User: I have two sequences to work from. The target is a DUF569 domain-containing protein from Triticum, possibly just one domain of it.
Target: MEQFHDGHHVRLRSSQLGTYLHADDNGVGVSLHHRRASMNAAWAVHLHHDETWEDDYLLLYSAAYGRYLVATDTPAPGGGRRVVQRKYDHPEFEAMFWYAALSESGDEVCLHHFHGGSLRANTRYSYPRWNIGVSVHDTGNVTTTMHWVVEHIPAREACLPFQFPSPPPCGSGG
The binder is a 73-residue minibinder.
Starting design: MNLAKELKGPNLYIAAKSLYLKLTKMFPDDPEILAKYLKEMIEIVEKNKSKYSEEHYKKIIRVVNKKIEELEQ
Where does the binder sit, and what does the site look like?

Model: The binder lays helix 1 across the site, with helix 3 beside it. The target offers a cluster of aromatic residues (W53, Y57, Y99, F114), acidic residues around them (E54, D55, E94), and histidines at H112, H113 and H115. A loop from D138 to V142 lies at one edge.

In the starting design, the binder's I14 packs against the target's Y99 and F114. K17 pairs with D55, hydrogen-bonds to Y57 and rests on W53 and F114. S18 touches F114 and hydrogen-bonds to H115, Y20 covers W53, and L21 meets E94. From helix 3, K59 hydrogen-bonds to the backbone of E54, R62 pairs with E54, and V63 packs on W53 and E54. All structures and binding outcomes here are computed; nothing has been measured.

User: Start with N11, in the loop leading into helix 1. Does the replacement N11F cost us anything in binding to the target?

Model: No predicted cost; binding holds at about the same level. N11 has no steady contact with the target here. F11 does find some, packing against the target's A101 and H112, but the whole pose shifts as it does so. The new aromatic contact may simply be offset by that rearrangement. The working design keeps N11.

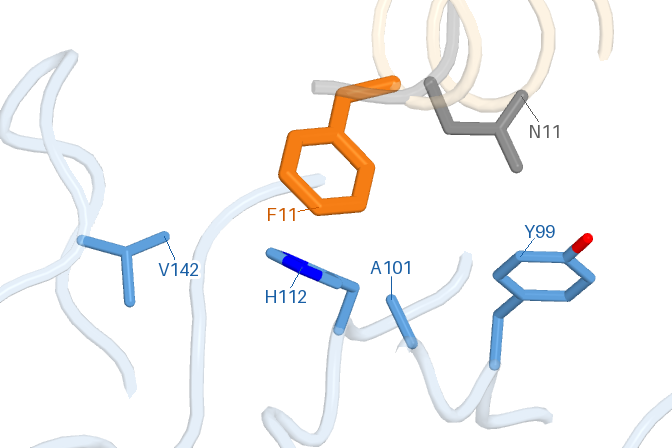
N11F in close-up, with the old binder side chain in gray, the new one in orange and the target's Y99, A101, H112 and V142 in blue. These views use one predicted model apiece and draw its polar contacts as dashes; the text follows the consensus of the predictions, so the two can differ.

User: What about tyrosine at the same place? Would the N11Y design be a stronger or a weaker candidate?

Model: Neither; the prediction puts it level with the working design. Y11 packs on the target's A101, H112 and V142, where N11 had nothing steady, and again the pose shifts. Tyrosine is large and aromatic like phenylalanine, so a similar trade-off is a fair guess. N11 stays.

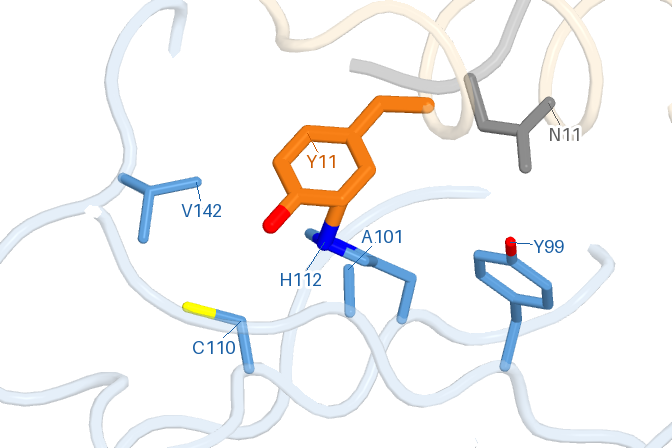
N11Y in close-up, with the target's Y99, A101, C110, H112 and V142.

User: One residue back in that loop is P10. Would P10G be a step backward for this binder?

Model: No, more like standing still, as far as the model can tell. P10 only grazes the target's H112, and G10 does the same. With so little side-chain contact to begin with, there is probably little to lose by trimming it. The replacement isn't carried forward, so P10 remains.

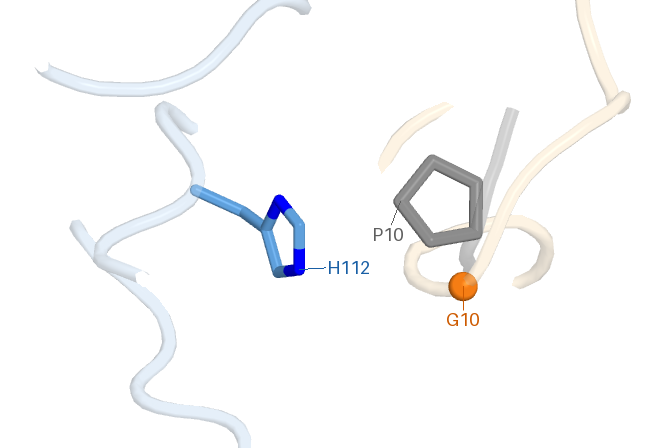
P10G in close-up, beside the target's H112.

User: And a long, charged side chain there? Evaluate how P10K affects the binder compared with the working design.

Model: It probably matches the working design, by prediction. The model doesn't settle on a reliable placement for this variant, though, so there are no contacts for K10 that can be trusted, and no reason to offer from them. P10 stays.

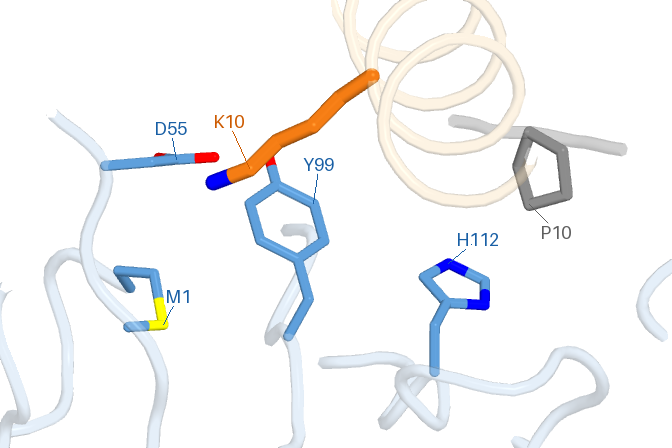
P10K laid onto the earlier design's pose, near the target's M1, D55, Y99 and H112.

User: Now K17, in the middle of helix 1 and facing the target. With K17Q, is binding tightened or loosened?

Model: Tightened, and by a large margin, in the model's estimate. That is surprising at first, because K17's salt bridge with the target's D55 disappears. Q17 keeps the hydrogen bond to Y57 and packs on W53 and Y57, while the contact with F114 goes.

Other binder residues gain: K25 forms a salt bridge with the target's E94, and K59 now hydrogen-bonds to the backbone of W53 and packs on it. One possible reason is that a neutral polar side chain sits more easily among these aromatics than a charged one. K17Q is carried forward, and the working design now has Q17.

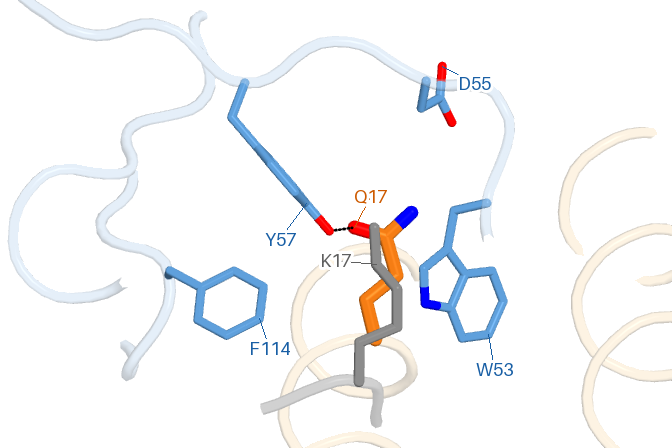
K17Q in close-up, with the target's W53, D55, Y57 and F114.

User: Next door on helix 1 is S18. Briefly: S18G and binding?

Model: Impairs it, with a large predicted loss. S18 hydrogen-bonds to the backbone of the target's F114 and packs on that residue. G18 has no side chain to do either, and barely meets F114. The missing contacts are the likely cause. The working design keeps S18.

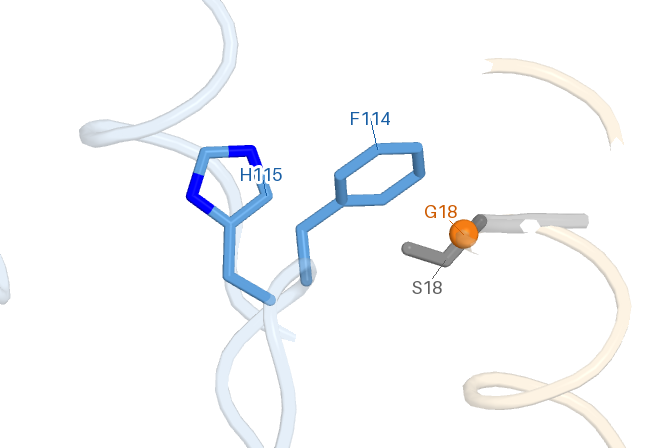
S18G in close-up, with the target's F114 and H115.

User: A16 is also on helix 1, near W53. Does A16L cost us anything in binding to the target?

Model: No cost is predicted, and no gain either. A16 scarcely reaches the target's W53, whereas L16 packs on it, and the binder's Q17 picks up a hydrogen bond to D55. On paper that is a better set of contacts, yet the predicted binding doesn't move, and the contacts don't say why. A16 stays.

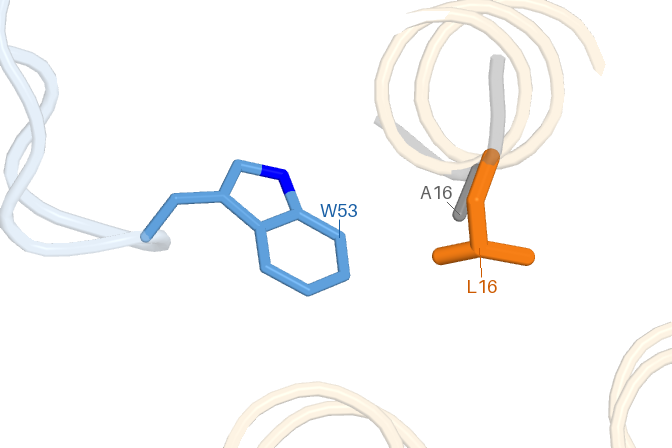
A16L in close-up, with the target's W53.

User: Back to the loop, on the design that now carries Q17. Would P10V make a stronger or a weaker candidate?

Model: Stronger, it seems: a plain predicted improvement. In this design P10 packs on the target's H112 and V142. V10 keeps H112 and spreads onto G117, G140 and N141, and the binder's Q17 gains a hydrogen bond to D55. Valine's nonpolar side chain probably suits this shallow contact with the target's loop. P10V is carried forward, so the working design has V10 and Q17.

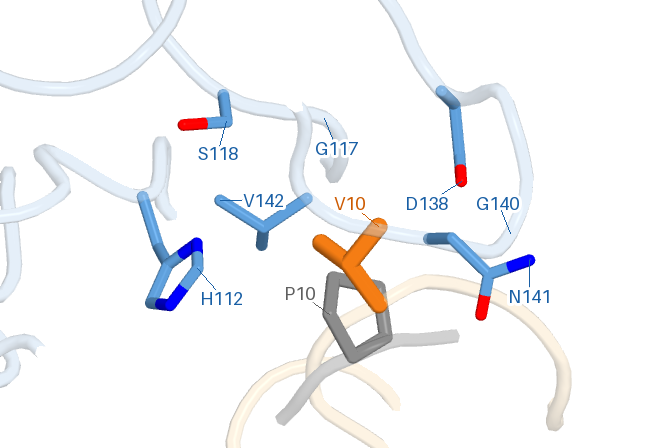
P10V in close-up, with the target's H112, G117, S118, D138, G140, N141 and V142.

User: M26 is further along helix 1. Would M26A be a step backward?

Model: No, the prediction has it standing still. Neither M26 nor A26 makes a steady contact with the target, so shortening the side chain takes nothing away from the interface. That probably accounts for the flat result. M26 stays.

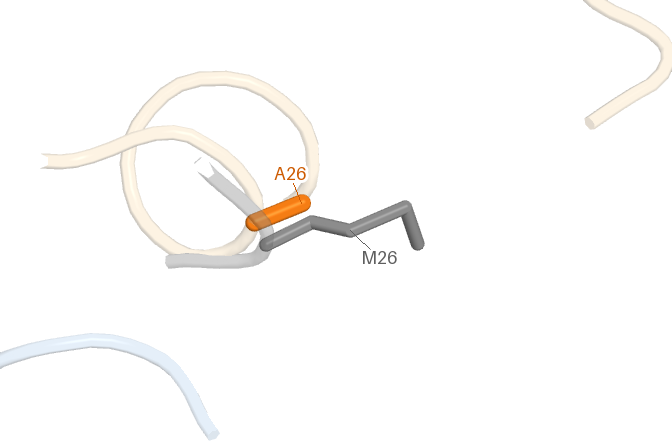
M26A in close-up, with no target residue close enough to be drawn.

User: Position 17 again, since the surroundings have changed. Evaluate how Q17K affects the binder compared with the working design.

Model: It probably underperforms by a wide margin. Q17 hydrogen-bonds to the target's D55 and Y57 and packs on W53, Y57 and F114. K17 forms a salt bridge with D55 and keeps the bond to Y57, but of the packing only W53 is left.

The pose shifts too. The binder's V10 lets go of H112, G140 and N141 and turns to Y99, while V63 gains E54. The salt bridge apparently doesn't repay what the lysine disturbs. Q17 stays.

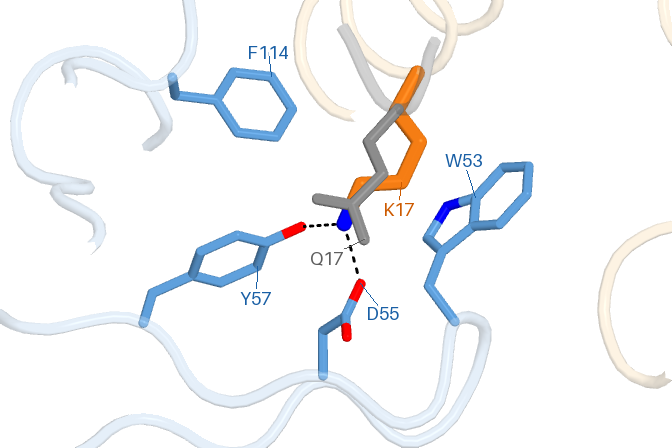
Q17K in close-up, with the target's W53, D55, Y57 and F114.

User: G9 sits in the loop just before V10. With G9H, is binding tightened or loosened?

Model: Loosened, by the look of the prediction, though not drastically. G9 hardly meets the target's D138, while H9 packs on G116. So the replacement adds a contact and still does worse, which the contacts can't explain. G9 stays.

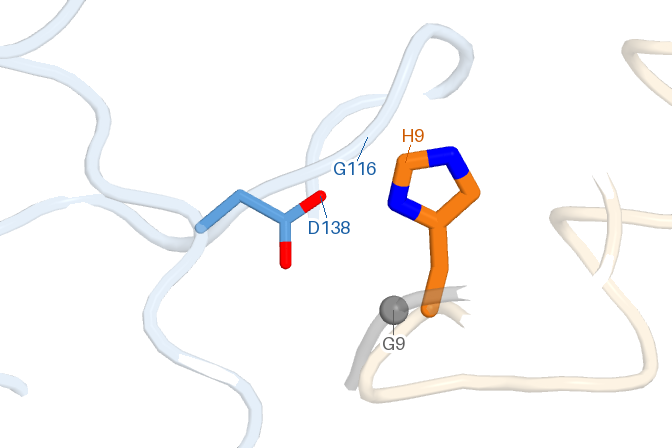
G9H in close-up, with the target's G116 and D138.

User: Arginine is the other common positive residue. Briefly: Q17R and binding?

Model: Impairs it, again with a large predicted loss. R17 forms a salt bridge with the target's D55, hydrogen-bonds to Y57 and packs on W53 and Y57, so its own contacts look respectable. The trouble shows elsewhere. The pose shifts, V10 loses H112 and G140, and the binder's Y13 no longer packs on W53.

Helix 3 gains some contacts in return, V63 with E54 and K67 with T52, but they don't make up the difference. As with lysine, a bulky positive charge seems a poor fit here. Q17 stays.

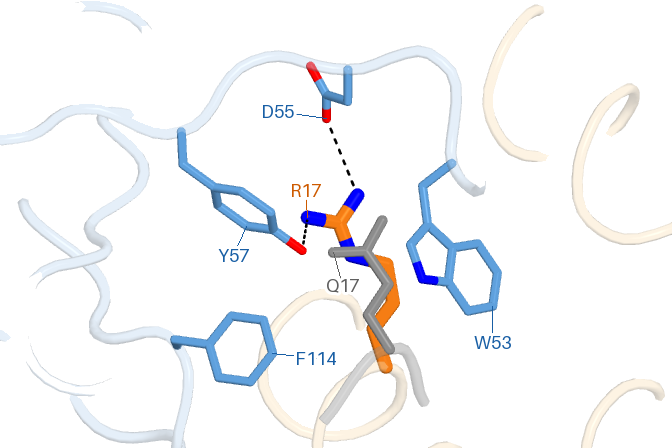
Q17R in close-up, with the target's W53, D55, Y57 and F114.

User: I14 is on helix 1, over the aromatic cluster. Does I14L cost us anything in binding to the target?

Model: No, it is predicted to gain binding, by a plain step. I14 packs on the target's Y99 and F114. L14 keeps both and adds Y57 and H112. Alongside this, the binder's N11 now hydrogen-bonds to H112, while Q17 gives up its contact with F114. Leucine is the same size as isoleucine but branches differently, which may let it reach more of this nonpolar surface. I14L is carried forward, giving a working design with V10, L14 and Q17.

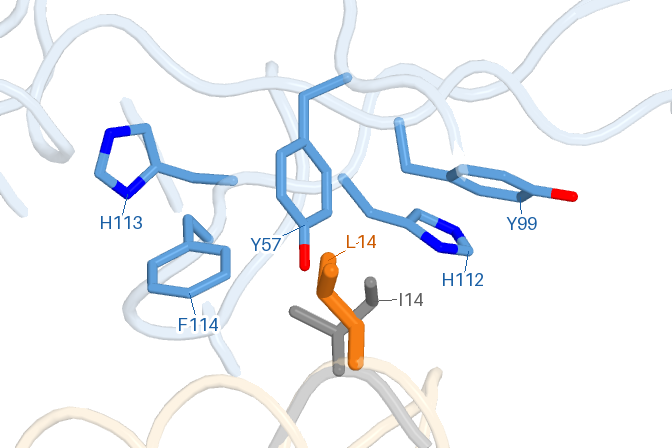
I14L in close-up, with the target's Y57, Y99, H112, H113 and F114.

User: N11 now has a partner on the target. Would the N11F design be a stronger or a weaker candidate in this setting?

Model: Weaker, it seems, and by a large predicted margin. N11 hydrogen-bonds to the target's H112 and packs on it. F11 still packs on H112, and adds V142, but can't replace the hydrogen bond with its nonpolar side chain.

Its neighbor V10 also loses H112, G140 and N141, finding Y99 instead. The same replacement made no difference in the starting design, where N11 had no steady contact to lose. N11 stays.

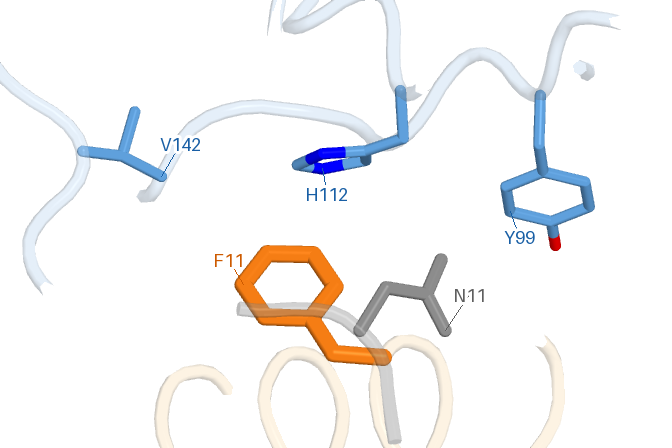
N11F in close-up, on the design with V10, L14 and Q17, with the target's Y99, H112 and V142.

User: Over to helix 3 and K59. Would K59R be a step backward? The charge is the same.

Model: Yes, binding is predicted to worsen greatly. K59 hydrogen-bonds to the backbone of the target's W53 and forms a salt bridge with D55. R59 only packs on W53, and the binder's Y13 loses its packing on D55. Keeping the positive charge isn't enough, perhaps because the larger arginine doesn't fit where lysine does. K59 stays.

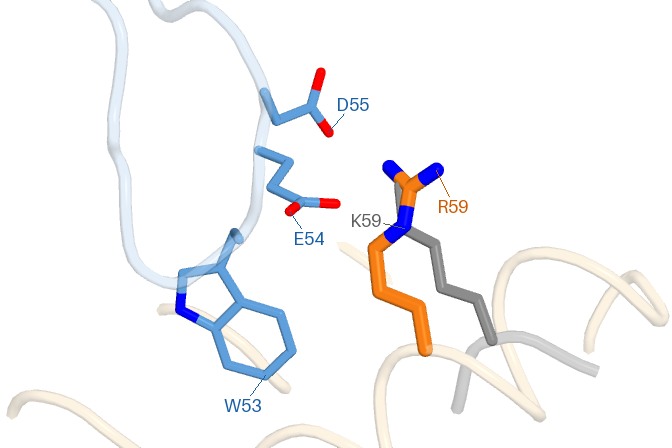
K59R in close-up, with the target's W53, E54 and D55.

User: What if position 14 becomes polar? Evaluate how L14N affects the binder compared with the working design.

Model: It probably underperforms, and badly. L14 packs on the target's Y57, Y99, H112 and F114. N14 gives up all four and hydrogen-bonds to the backbone of H113 instead. V10 and N11 both lose their contacts with H112, and V63's new contact with T52 is small compensation. A polar side chain is likely a poor match for this mostly aromatic surface. L14 stays.

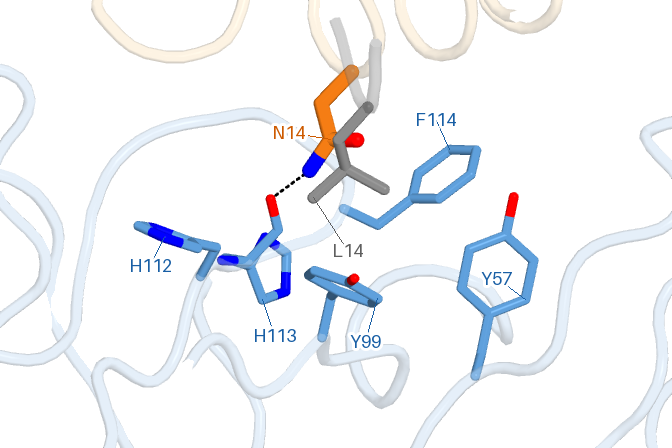
L14N in close-up, with the target's Y57, Y99, H112, H113 and F114.

User: Back to helix 3. With K59H, is binding tightened or loosened?

Model: Loosened, with a large predicted loss. H59 packs on the target's W53, but the hydrogen bond to the W53 backbone and the salt bridge with D55 both go. Elsewhere the binder's Y13 loses its hydrogen bond to D55, and V10 and N11 lose contacts with H112. I60 gains W53. Histidine is shorter than lysine and mostly uncharged, so it probably can't do lysine's job. K59 stays.

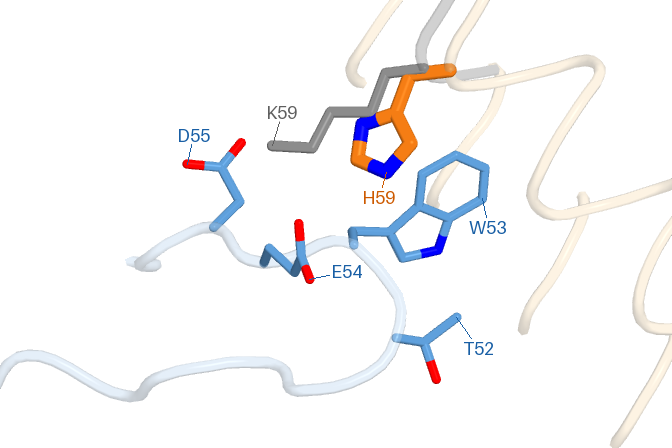
K59H in close-up, with the target's T52, W53, E54 and D55.

User: Finally, a big side chain at position 18. Briefly: S18W and binding?

Model: No real effect predicted. S18 hydrogen-bonds to the backbone of the target's F114 and to H115, and packs on F114. W18 gives up those hydrogen bonds and packs on E94, F114 and H115 instead. Around it some contacts come and others go: V10 trades N141 for G117, and L14 loses Y57. Broad aromatic packing may roughly pay for the lost hydrogen bonds. S18 stays.

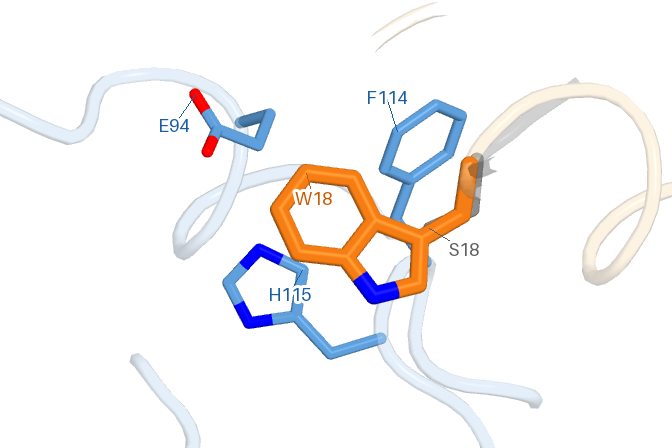
S18W in close-up, with the target's E94, F114 and H115.

User: So which design comes out best, and how does it compare with the start?

Model: The best is the working design with three replacements, K17Q, P10V and I14L, and its predicted binding is far better than the starting design's.
Final design: MNLAKELKGVNLYLAAQSLYLKLTKMFPDDPEILAKYLKEMIEIVEKNKSKYSEEHYKKIIRVVNKKIEELEQ

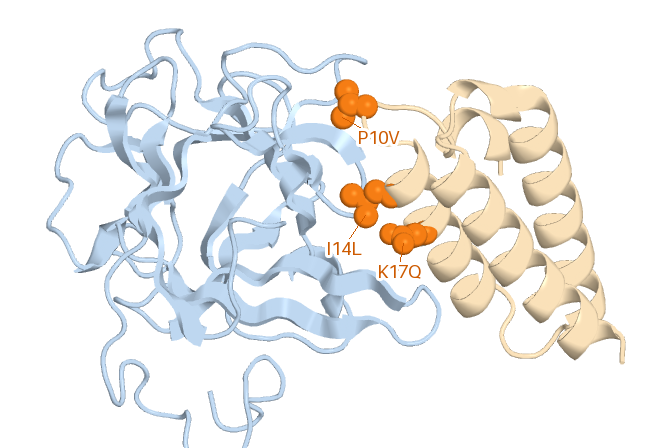
The whole final complex, with the target in pale blue, the binder in pale orange and the side chains that differ from the start as orange spheres.

User: What does this target want from a binder, then?

Model: The predictions favor a nonpolar side chain over the aromatic cluster, ringed by a few well-placed polar ones. At position 14, leucine does better than isoleucine, and asparagine does far worse. At position 17, a neutral glutamine that hydrogen-bonds to the target's D55 and Y57 is favored. Lysine and arginine both reach D55 with a salt bridge and still fall well behind, so an acidic neighbor isn't reason enough to add a positive charge.

Position 59 is the counterexample: there lysine is wanted, for the W53 backbone and D55, and neither arginine nor histidine stands in for it. Position 18 needs something that engages F114. Serine and tryptophan manage it in different ways, while glycine leaves a gap.

In the loop, valine at position 10 is favored over proline beside H112 and the target's 140–142 stretch. Glycine and lysine there were level with proline, but only in the starting design. Asparagine at position 11 matters once it bonds to H112; before that, phenylalanine or tyrosine made no difference. Histidine at position 9 is best avoided, though the reason is unclear. Positions 16 and 26 look tolerant of the one change tried at each.

Y13, Y20, L21, K25 and V63 also touch the target in the final model, but with no replacements tried there, their importance is only suggested by their contacts. The broader lesson is to judge a replacement by what it does to its neighbors as well as by its own new contacts.